# Recognition of a Corynebacterium DUF6668 protein by a minibinder

The target is a DUF6668 family protein from Corynebacterium, and the chain used here may be a single domain of it.

Target sequence: MPATFAPAFWLVAAHGGAGVTTLERFWLPAADASRTWPQEDDSTACVVVARSTKAGLEAAGQTILNDTGAANIVGLVVVADVPGKLPKDLMHKLRMLEEQLPVWRIGYLPKLRLVDEEQLASWQPGDEIDTSRKAKKLGLDERVPAQVVRVGDEIFTTVRAHRDQSATAQDS

The binder is a 68-residue miniprotein with three helices and a C-terminal tail.

Starting binder sequence: SDRYTLKEAVQAAPGIIQEHKPEVFGMTYDELAEFLARKFRENGVDGVSDELLKEVVDYEPKILPLRN

Computed backbone of the complex, before any changes:
Amino acid sequence: MPATFAPAFWLVAAHGGAGVTTLERFWLPAADASRTWPQEDDSTACVVVARSTKAGLEAAGQTILNDTGAANIVGLVVVADVPGKLPKDLMHKLRMLEEQLPVWRIGYLPKLRLVDEEQLASWQPGDEIDTSRKAKKLGLDERVPAQVVRVGDEIFTTVRAHRDQSATAQDS
Amino acid sequence: SDRYTLKEAVQAAPGIIQEHKPEVFGMTYDELAEFLARKFRENGVDGVSDELLKEVVDYEPKILPLRN
């Protein structure tokens, strides 16, 4: 069968309001799985997304235990719900999850309230990360925050490494 | 002449793909090339040949995150 265009990885919300729509807009290689597990395409890599709340981390734990069929959970993205340090109890829960799978953290993004989702900038692999003070002042409609780019790039690199390993083991 | 370059077409493709998720997923690469050609023409990108648009689809880093 001819190859088809697919995202590099799917985003699976552990709960409502996890931030998947925002991350899909930021990360060109990603797609919202609409809270289902992909079964039919060449891309079965999934990343679970949750807020850094008690309910969010509990929902993440439940989601990563699901029978996903052909889908593979490559990691968890935890998005901050408020600014500041994560309380000790939540940090402990997060560290327990880190023993099971890769966890990427995205800090609080206060500028999200200043833009509509349709206006968000997008990042793709190969884009340069501008860390200058001038770039940090840009709105989310002009620039994807460096922390968000780094997480997207790390996930993309992880997925590409897994696919390269699978391709060399393939029988056809 | 004042035709769009391959570089300009490739630069426009990510925005089009972003706006048409999830519709573009599951297309063959020939179908994706035809889809992008239509969207380029709808957005006033004239003079981009079908052959050039096939090269856009083959441009791995920006359009084909899982290919090659």

The site on the target comprises the N-terminal segment (Met1 to Ala8), the stretch from Glu24 to Ala31 and the loop from Ser122 to Glu128, bordered by Asp41, Ser43 and a helix bearing Phe156, Arg160 and Arg163.

All structures are computed, and the effect of each substitution is inferred from a model's assessment of the interface, not measured. Each variant is built on and compared with the template, the best design up to that point.

## 1. G26L

G26L is computed to be strongly unfavorable. Binder Gly26, in the loop after the first helix, hydrogen bonds main chain to main chain with target Phe5, and the leucine variant has no reliable placement. Glycine can adopt backbone angles that are costly for other residues, and this loop may need them.

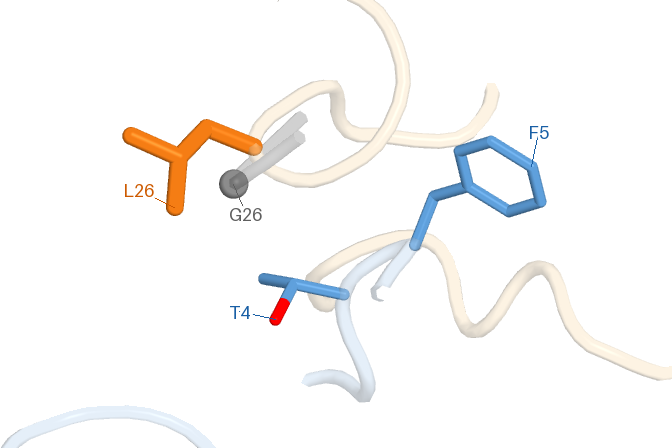
G26L beside target Thr4 and Phe5, overlaid on the template's pose, with the old side chain gray, the new one orange and target residues blue. These views use one predicted model apiece and draw its polar contacts as dashes; the text goes by what most predictions agree on, which may be fewer bonds.

## 2. Q18F

With Q18F, the design is less likely to bind, by the model. Gln18, on the binder's first helix, hydrogen bonds to the backbone of target Glu24 and Arg25 and rests against Arg25 and Leu28. Phenylalanine retains only the Leu28 contact. Its ring cannot replace the amide's hydrogen bonds, which probably explains the loss.

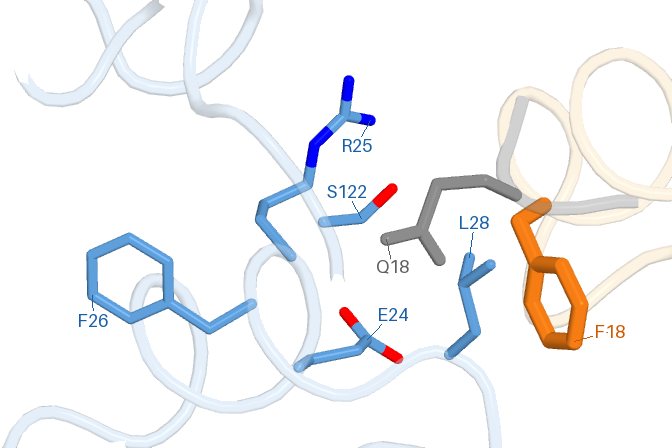
Q18F with target Glu24, Arg25 and Leu28.

## 3. F25D

The loop substitution F25D makes binding far less likely, by the model. Binder Phe25 lies against target Phe5, Ala6, Pro7 and Ala31, whereas the aspartate variant cannot be positioned with confidence. A carboxylate would give up water on this nonpolar patch with little in return.

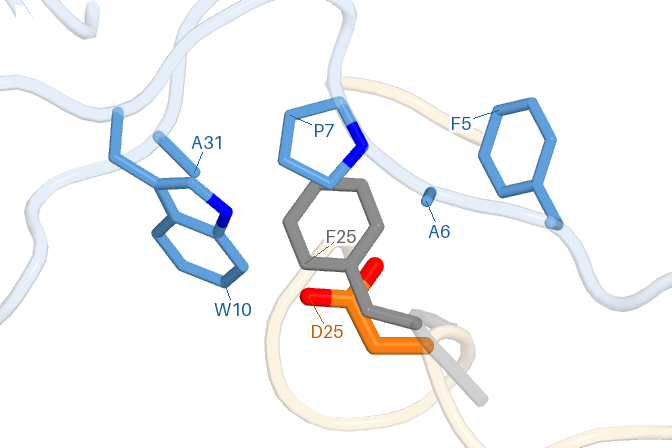
F25D overlaid on the template's pose, with target Phe5, Ala6, Pro7 and Ala31.

## 4. K21Q

K21Q is computed to be unfavorable. From the first helix, binder Lys21 hydrogen bonds to the backbone of target Glu24, Trp27, Leu28 and Ala30. With glutamine the pose is uncertain. A compact ammonium group on a long stem suits a cluster of carbonyl oxygens, and a shorter, neutral amide is probably a poor stand-in.

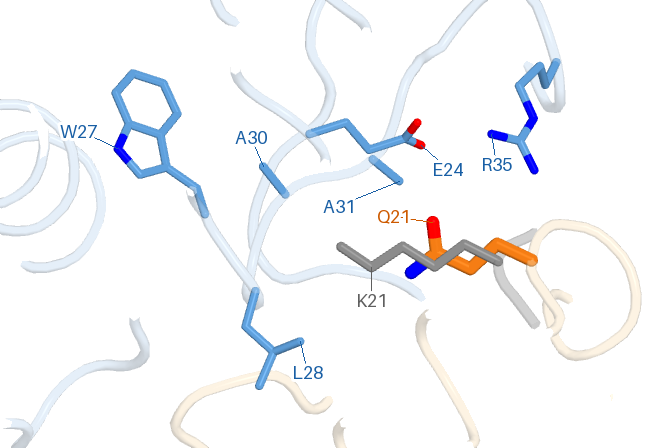
K21Q with target Glu24, Trp27, Leu28 and Ala30.

## 5. K21R and L66P

Combining K21R with L66P leaves the design much less likely to bind, by the model, and no dependable pose emerges. Arginine keeps the charge of binder Lys21, but its broad, flat tip may not fit the same carbonyls. In the tail, where binder Leu66 only grazes target Arg163, proline restricts the backbone. Either could be responsible.

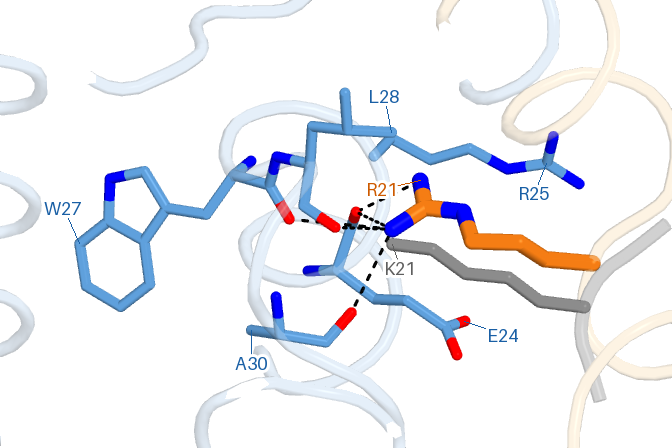
K21R with target Glu24, Trp27, Leu28 and Ala30.

## 6. P14K and L32M

Together, P14K and L32M are computed to be favorable, and the variant becomes the template. Binder Pro14, in the first helix, touches target Leu28 and Gln124. Lysine keeps these contacts and adds a hydrogen bond to the Ser122 backbone and a salt bridge with Asp127. In the binder's second helix, Met32 meets target Phe5, as leucine does.

The pose shifts: binder Lys7 pairs with target Glu128, and binder Val57 reaches target Phe5 as binder Ile17, Val24 and Phe25 leave it. Lysine complements the acidic loop, but this comparison cannot divide the credit between the substitutions.

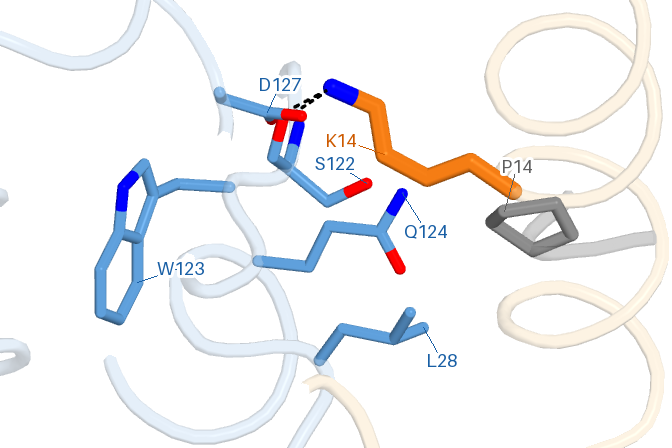
P14K with target Leu28, Ser122, Gln124 and Asp127.

## 7. F25P

F25P proves highly unfavorable in the computation. Binder Phe25 now covers target Ala6, Pro7 and Ala31, and with proline the model settles on no clear arrangement. Although nonpolar, proline has little reach and could distort the loop just ahead of binder Gly26.

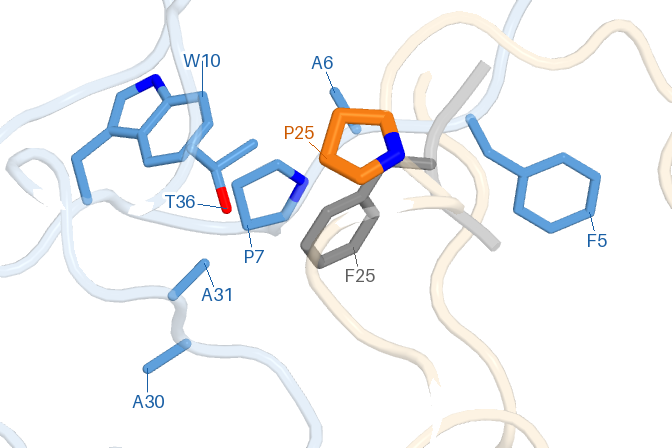
F25P with target Ala6, Pro7 and Ala31.

## 8. F25L

With F25L, the design is much more likely to bind, by the model, and the substitution is carried forward. Leucine keeps the contacts with target Ala6 and Pro7 but not Ala31. Binder Gln18 gains contact with target Ser122, and binder Pro61 with target Phe5, while binder Tyr29 leaves Phe5 and Lys7 loses its salt bridge. A smaller aliphatic side chain may cover the patch while letting its neighbors seat better.

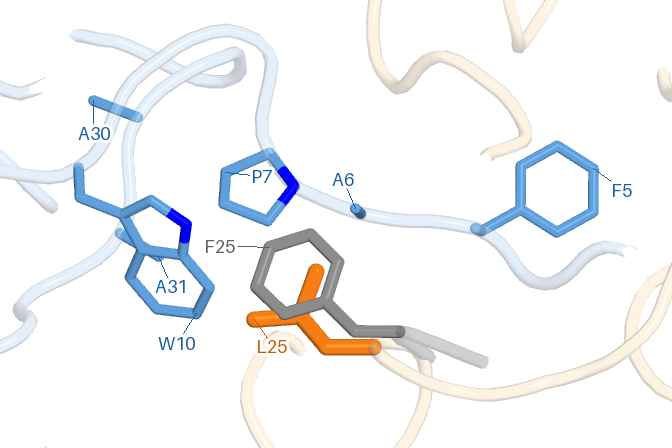
F25L with target Phe5, Ala6, Pro7 and Ala31.

## 9. K21Y and K62I

The pair K21Y and K62I is computed to be very unfavorable. Binder Tyr21 abandons the lysine's backbone hydrogen bonds and lies against target Thr36 in a shifted pose, in which binder Lys14 loses target Ser122 and Asp127. In the third helix, binder Lys62 only brushes target Phe156 and Arg160, and isoleucine finds no lasting contact. Position 21 is the likelier cause, though it is not isolated here.

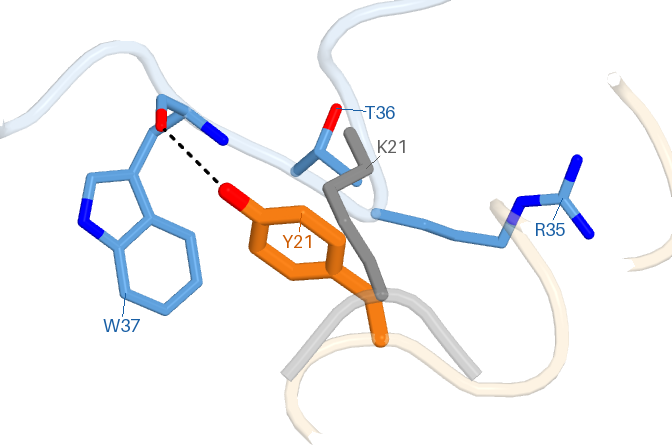
K21Y with target Arg35, Thr36 and Trp37, the template overlaid on the variant's pose.

## 10. P65W and R67V

P65W with R67V is computed to be about neutral, so the template stands. In the binder's tail, tryptophan trades the proline's contact with target Pro7 for Phe156, Arg160 and Arg163, and valine removes a positive charge near Arg163. Positions 65 and 67 keep their main-chain hydrogen bonds to target Ala6 and Thr4, respectively. These bonds may matter more than the side chains, or the substitutions may offset each other.

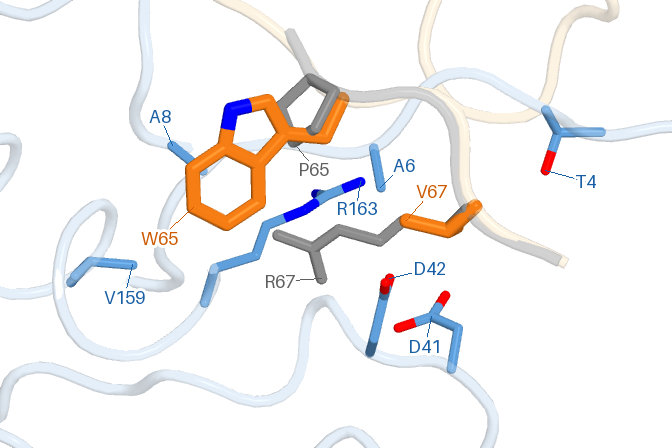
P65W and R67V with target Thr4, Ala6, Ala8 and Arg163.

## 11. K62W and I63V

A variant bearing K62W and I63V is far less likely to bind, by the model. Binder Ile63, in the third helix, nestles against target Leu28, Pro29, Gln124 and Pro125. Valine contacts target Phe5 instead, tryptophan takes over Leu28, and binder Pro65 loses its main-chain bond to target Ala6. The changes together appear to disturb how the helix and tail sit.

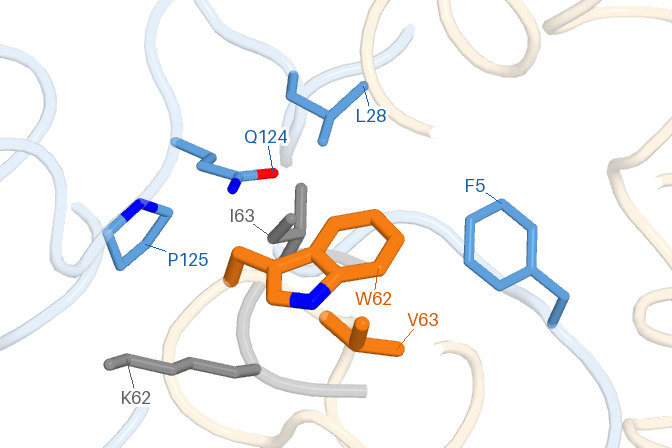
K62W and I63V with target Phe5, Leu28, Gln124 and Pro125, the template overlaid on the variant's pose.

## 12. K7M and L25F

Made together, K7M and L25F are computed to be strongly unfavorable. Binder Lys7, on the first helix, has only a marginal contact with target Glu128, and methionine has no consistent one. Phenylalanine regains target Ala31, but binder Pro61 loses target Phe5 and binder Leu64 loses target Ala6. Since variant 8 isolates the preference for leucine, the reversion probably accounts for much of the decline.

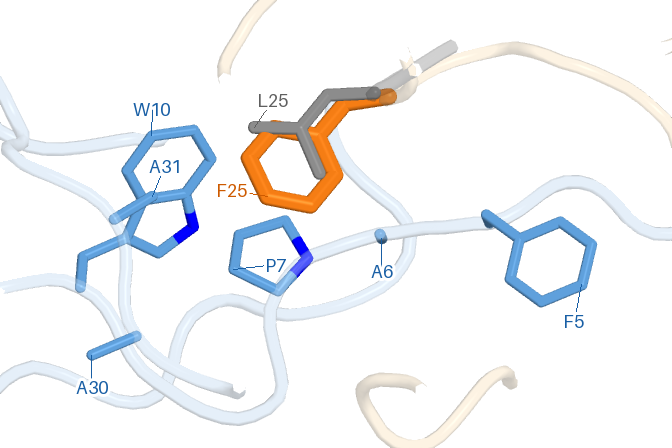
L25F with target Phe5, Ala6, Pro7 and Ala31.

## 13. K21R and L66N

By the model, K21R plus L66N makes binding much less likely, and the placement becomes unreliable. Arginine again replaces the binder lysine that engages the target's carbonyls. Binder Leu66 lies on target Ala3, Thr4 and Phe5 in this template, a largely nonpolar surface ill suited to asparagine. Arginine is never tested alone, so its share remains uncertain.

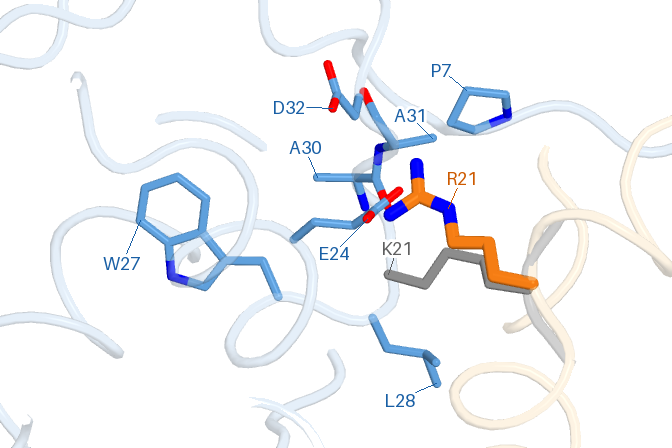
K21R overlaid on the template's pose, with target Glu24, Trp27, Leu28 and Ala30.

## 14. M32L

The reversion M32L is computed to be markedly unfavorable. Both side chains touch target Phe5, so that contact alone does not explain the result. With leucine, binder Ile17, Val24 and Leu25 gather on Phe5, binder Pro61 leaves it, and binder Lys14 loses target Ser122. Flexible, unbranched methionine may permit better packing around the ring. In this template, it contributes in its own right.

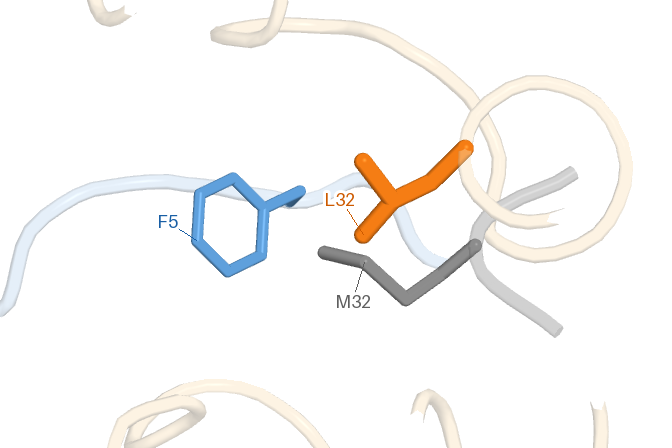
M32L with target Phe5.

## 15. L66K

L66K yields a design far less likely to bind, by the model. Lysine holds none of the leucine's contacts with target Ala3, Thr4 and Phe5. The pose shifts, and binder Ile63 lets go of target Leu28 and Pro29. This lone substitution suggests that a nonpolar side chain at 66 fastens the tail to the target.

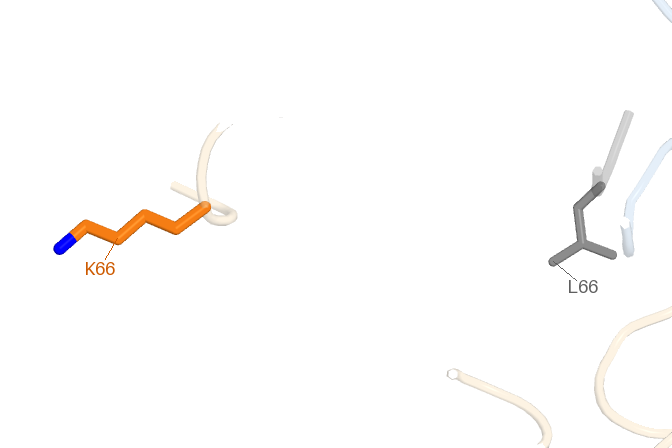
L66K, with the template overlaid on the variant's pose and no target residue near enough to draw.

## 16. Q18K and L64I

Q18K and L64I are jointly computed to be very unfavorable. Binder Lys18 forms salt bridges with target Glu24 and Asp32 in a shifted pose, giving up the glutamine's hydrogen bond to the target Arg25 backbone. In the tail, binder Leu64 rests on target Ala6 and Pro29, whereas isoleucine only skims Ala6 and Arg163. Binder Lys14 also loses target Leu28 and Ser122. Whichever substitution drives the shift, the new charge pairs do not appear to compensate.

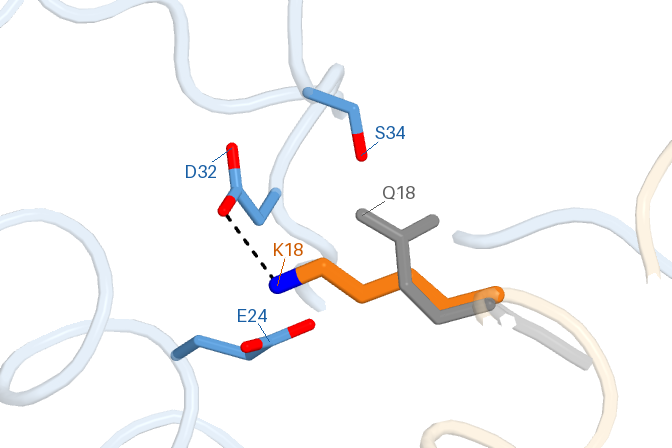
Q18K with target Glu24, Asp32 and Ser34, the template overlaid on the variant's pose.

## 17. T28L

With T28L, binding is much less likely, by the model, and no trustworthy pose is found. Binder Thr28 touches only target Pro2, which hardly explains so large an effect. Threonine often caps the start of a helix through its hydroxyl, and it may do so for the binder's second helix, as leucine cannot.

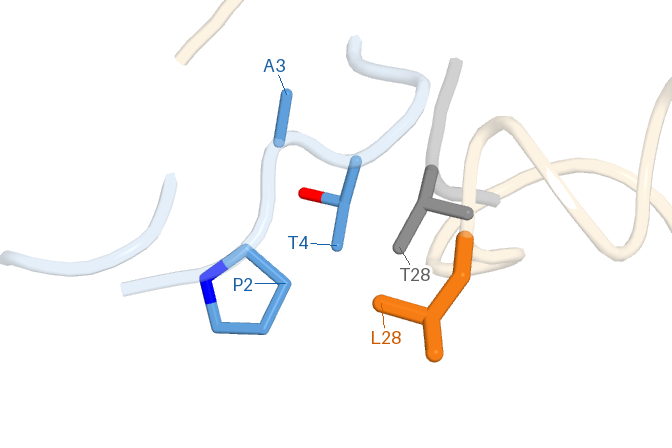
T28L overlaid on the template's pose, with target Pro2, Ala3 and Thr4.

## 18. P61I

P61I is computed to be favorable and enters the template. Both residues contact target Phe5 from the binder's third helix. The gains lie elsewhere: binder Lys7 pairs with target Glu128, binder Gln11 hydrogen bonds to target Asp127, and binder Tyr59 bonds to the target Pro125 backbone. Isoleucine may fit the ring better or relax the helix, drawing the binder toward the acidic loop.

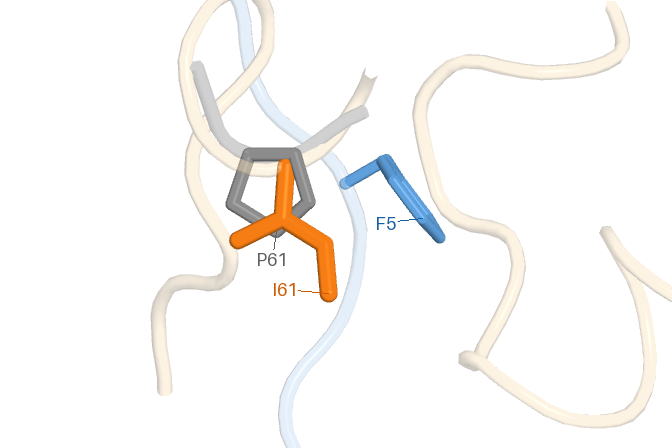
P61I with target Phe5.

## 19. E19D and Y59D

The combination of E19D and Y59D is computed to be highly unfavorable. On the first helix, binder Asp19 gains a salt bridge with target Arg25, where glutamate has no regular partner. Binder Asp59, however, loses the tyrosine's hydrogen bond to target Pro125, and binder Lys7 and Gln11 release target Glu128 and Asp127. Added negative charge near the acidic loop is a plausible cause, though the substitutions are not separated.

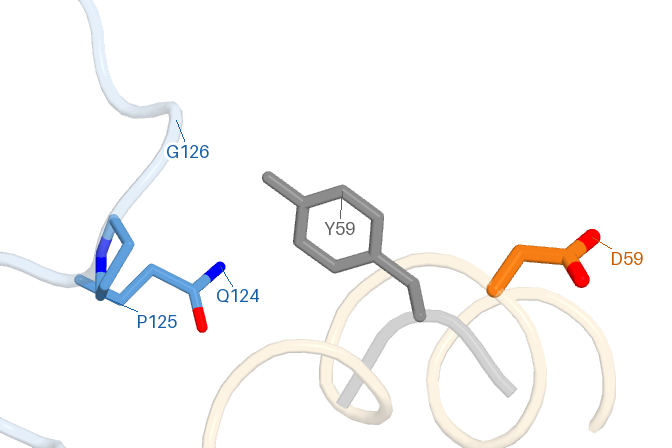
Y59D with target Gln124, Pro125 and Gly126.

## The resulting design

Variant 18, carrying P14K, F25L, L32M and P61I, is the best overall. By the model, it is far more likely to bind than the starting design, and its interface is predicted with confidence.

Final binder sequence: SDRYTLKEAVQAAKGIIQEHKPEVLGMTYDEMAEFLARKFRENGVDGVSDELLKEVVDYEIKILPLRN

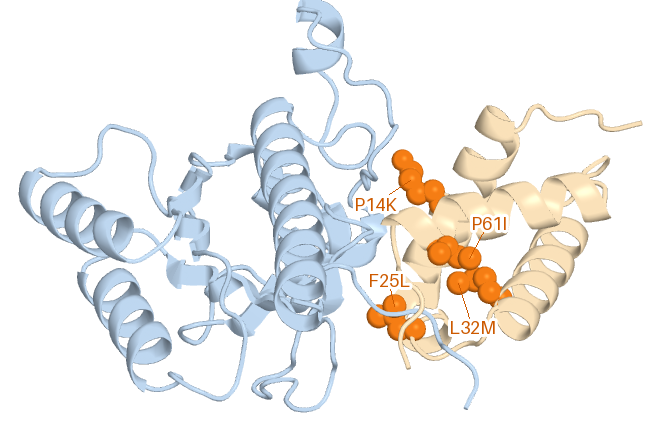
The final complex, with the target pale blue, the binder pale orange and side chains that differ from the start as orange spheres.

## What the predictions favor

At the target's N-terminal segment, the predictions favor main-chain pairing surrounded by well-fitted nonpolar side chains. Binder Gly26, Met27, Pro65 and Arg67 supply the backbone hydrogen bonds. Binder Met32, Ile61 and Leu66 pack around target Phe5, and binder Leu25 covers target Ala6 and Pro7. Glycine at 26 and threonine at 28 are preferred to leucine, perhaps for the shape of the loop.

Along target Glu24 to Ala30, the preferred partners are hydrogen-bond donors that fit the backbone, binder Gln18 and Lys21, with binder Ile63 and Leu64 against target Pro29. The target's acidic loop is met by positive or polar groups from binder Lys7, Gln11, Lys14 and Tyr59, although none is tested alone.

The predictions discourage replacing binder Lys21, placing an aromatic ring at 18 or 25, putting aspartate or proline at 25, and introducing charge at 66. Additional salt bridges or bulk bring no computed benefit in variants that give up established packing and backbone hydrogen bonds.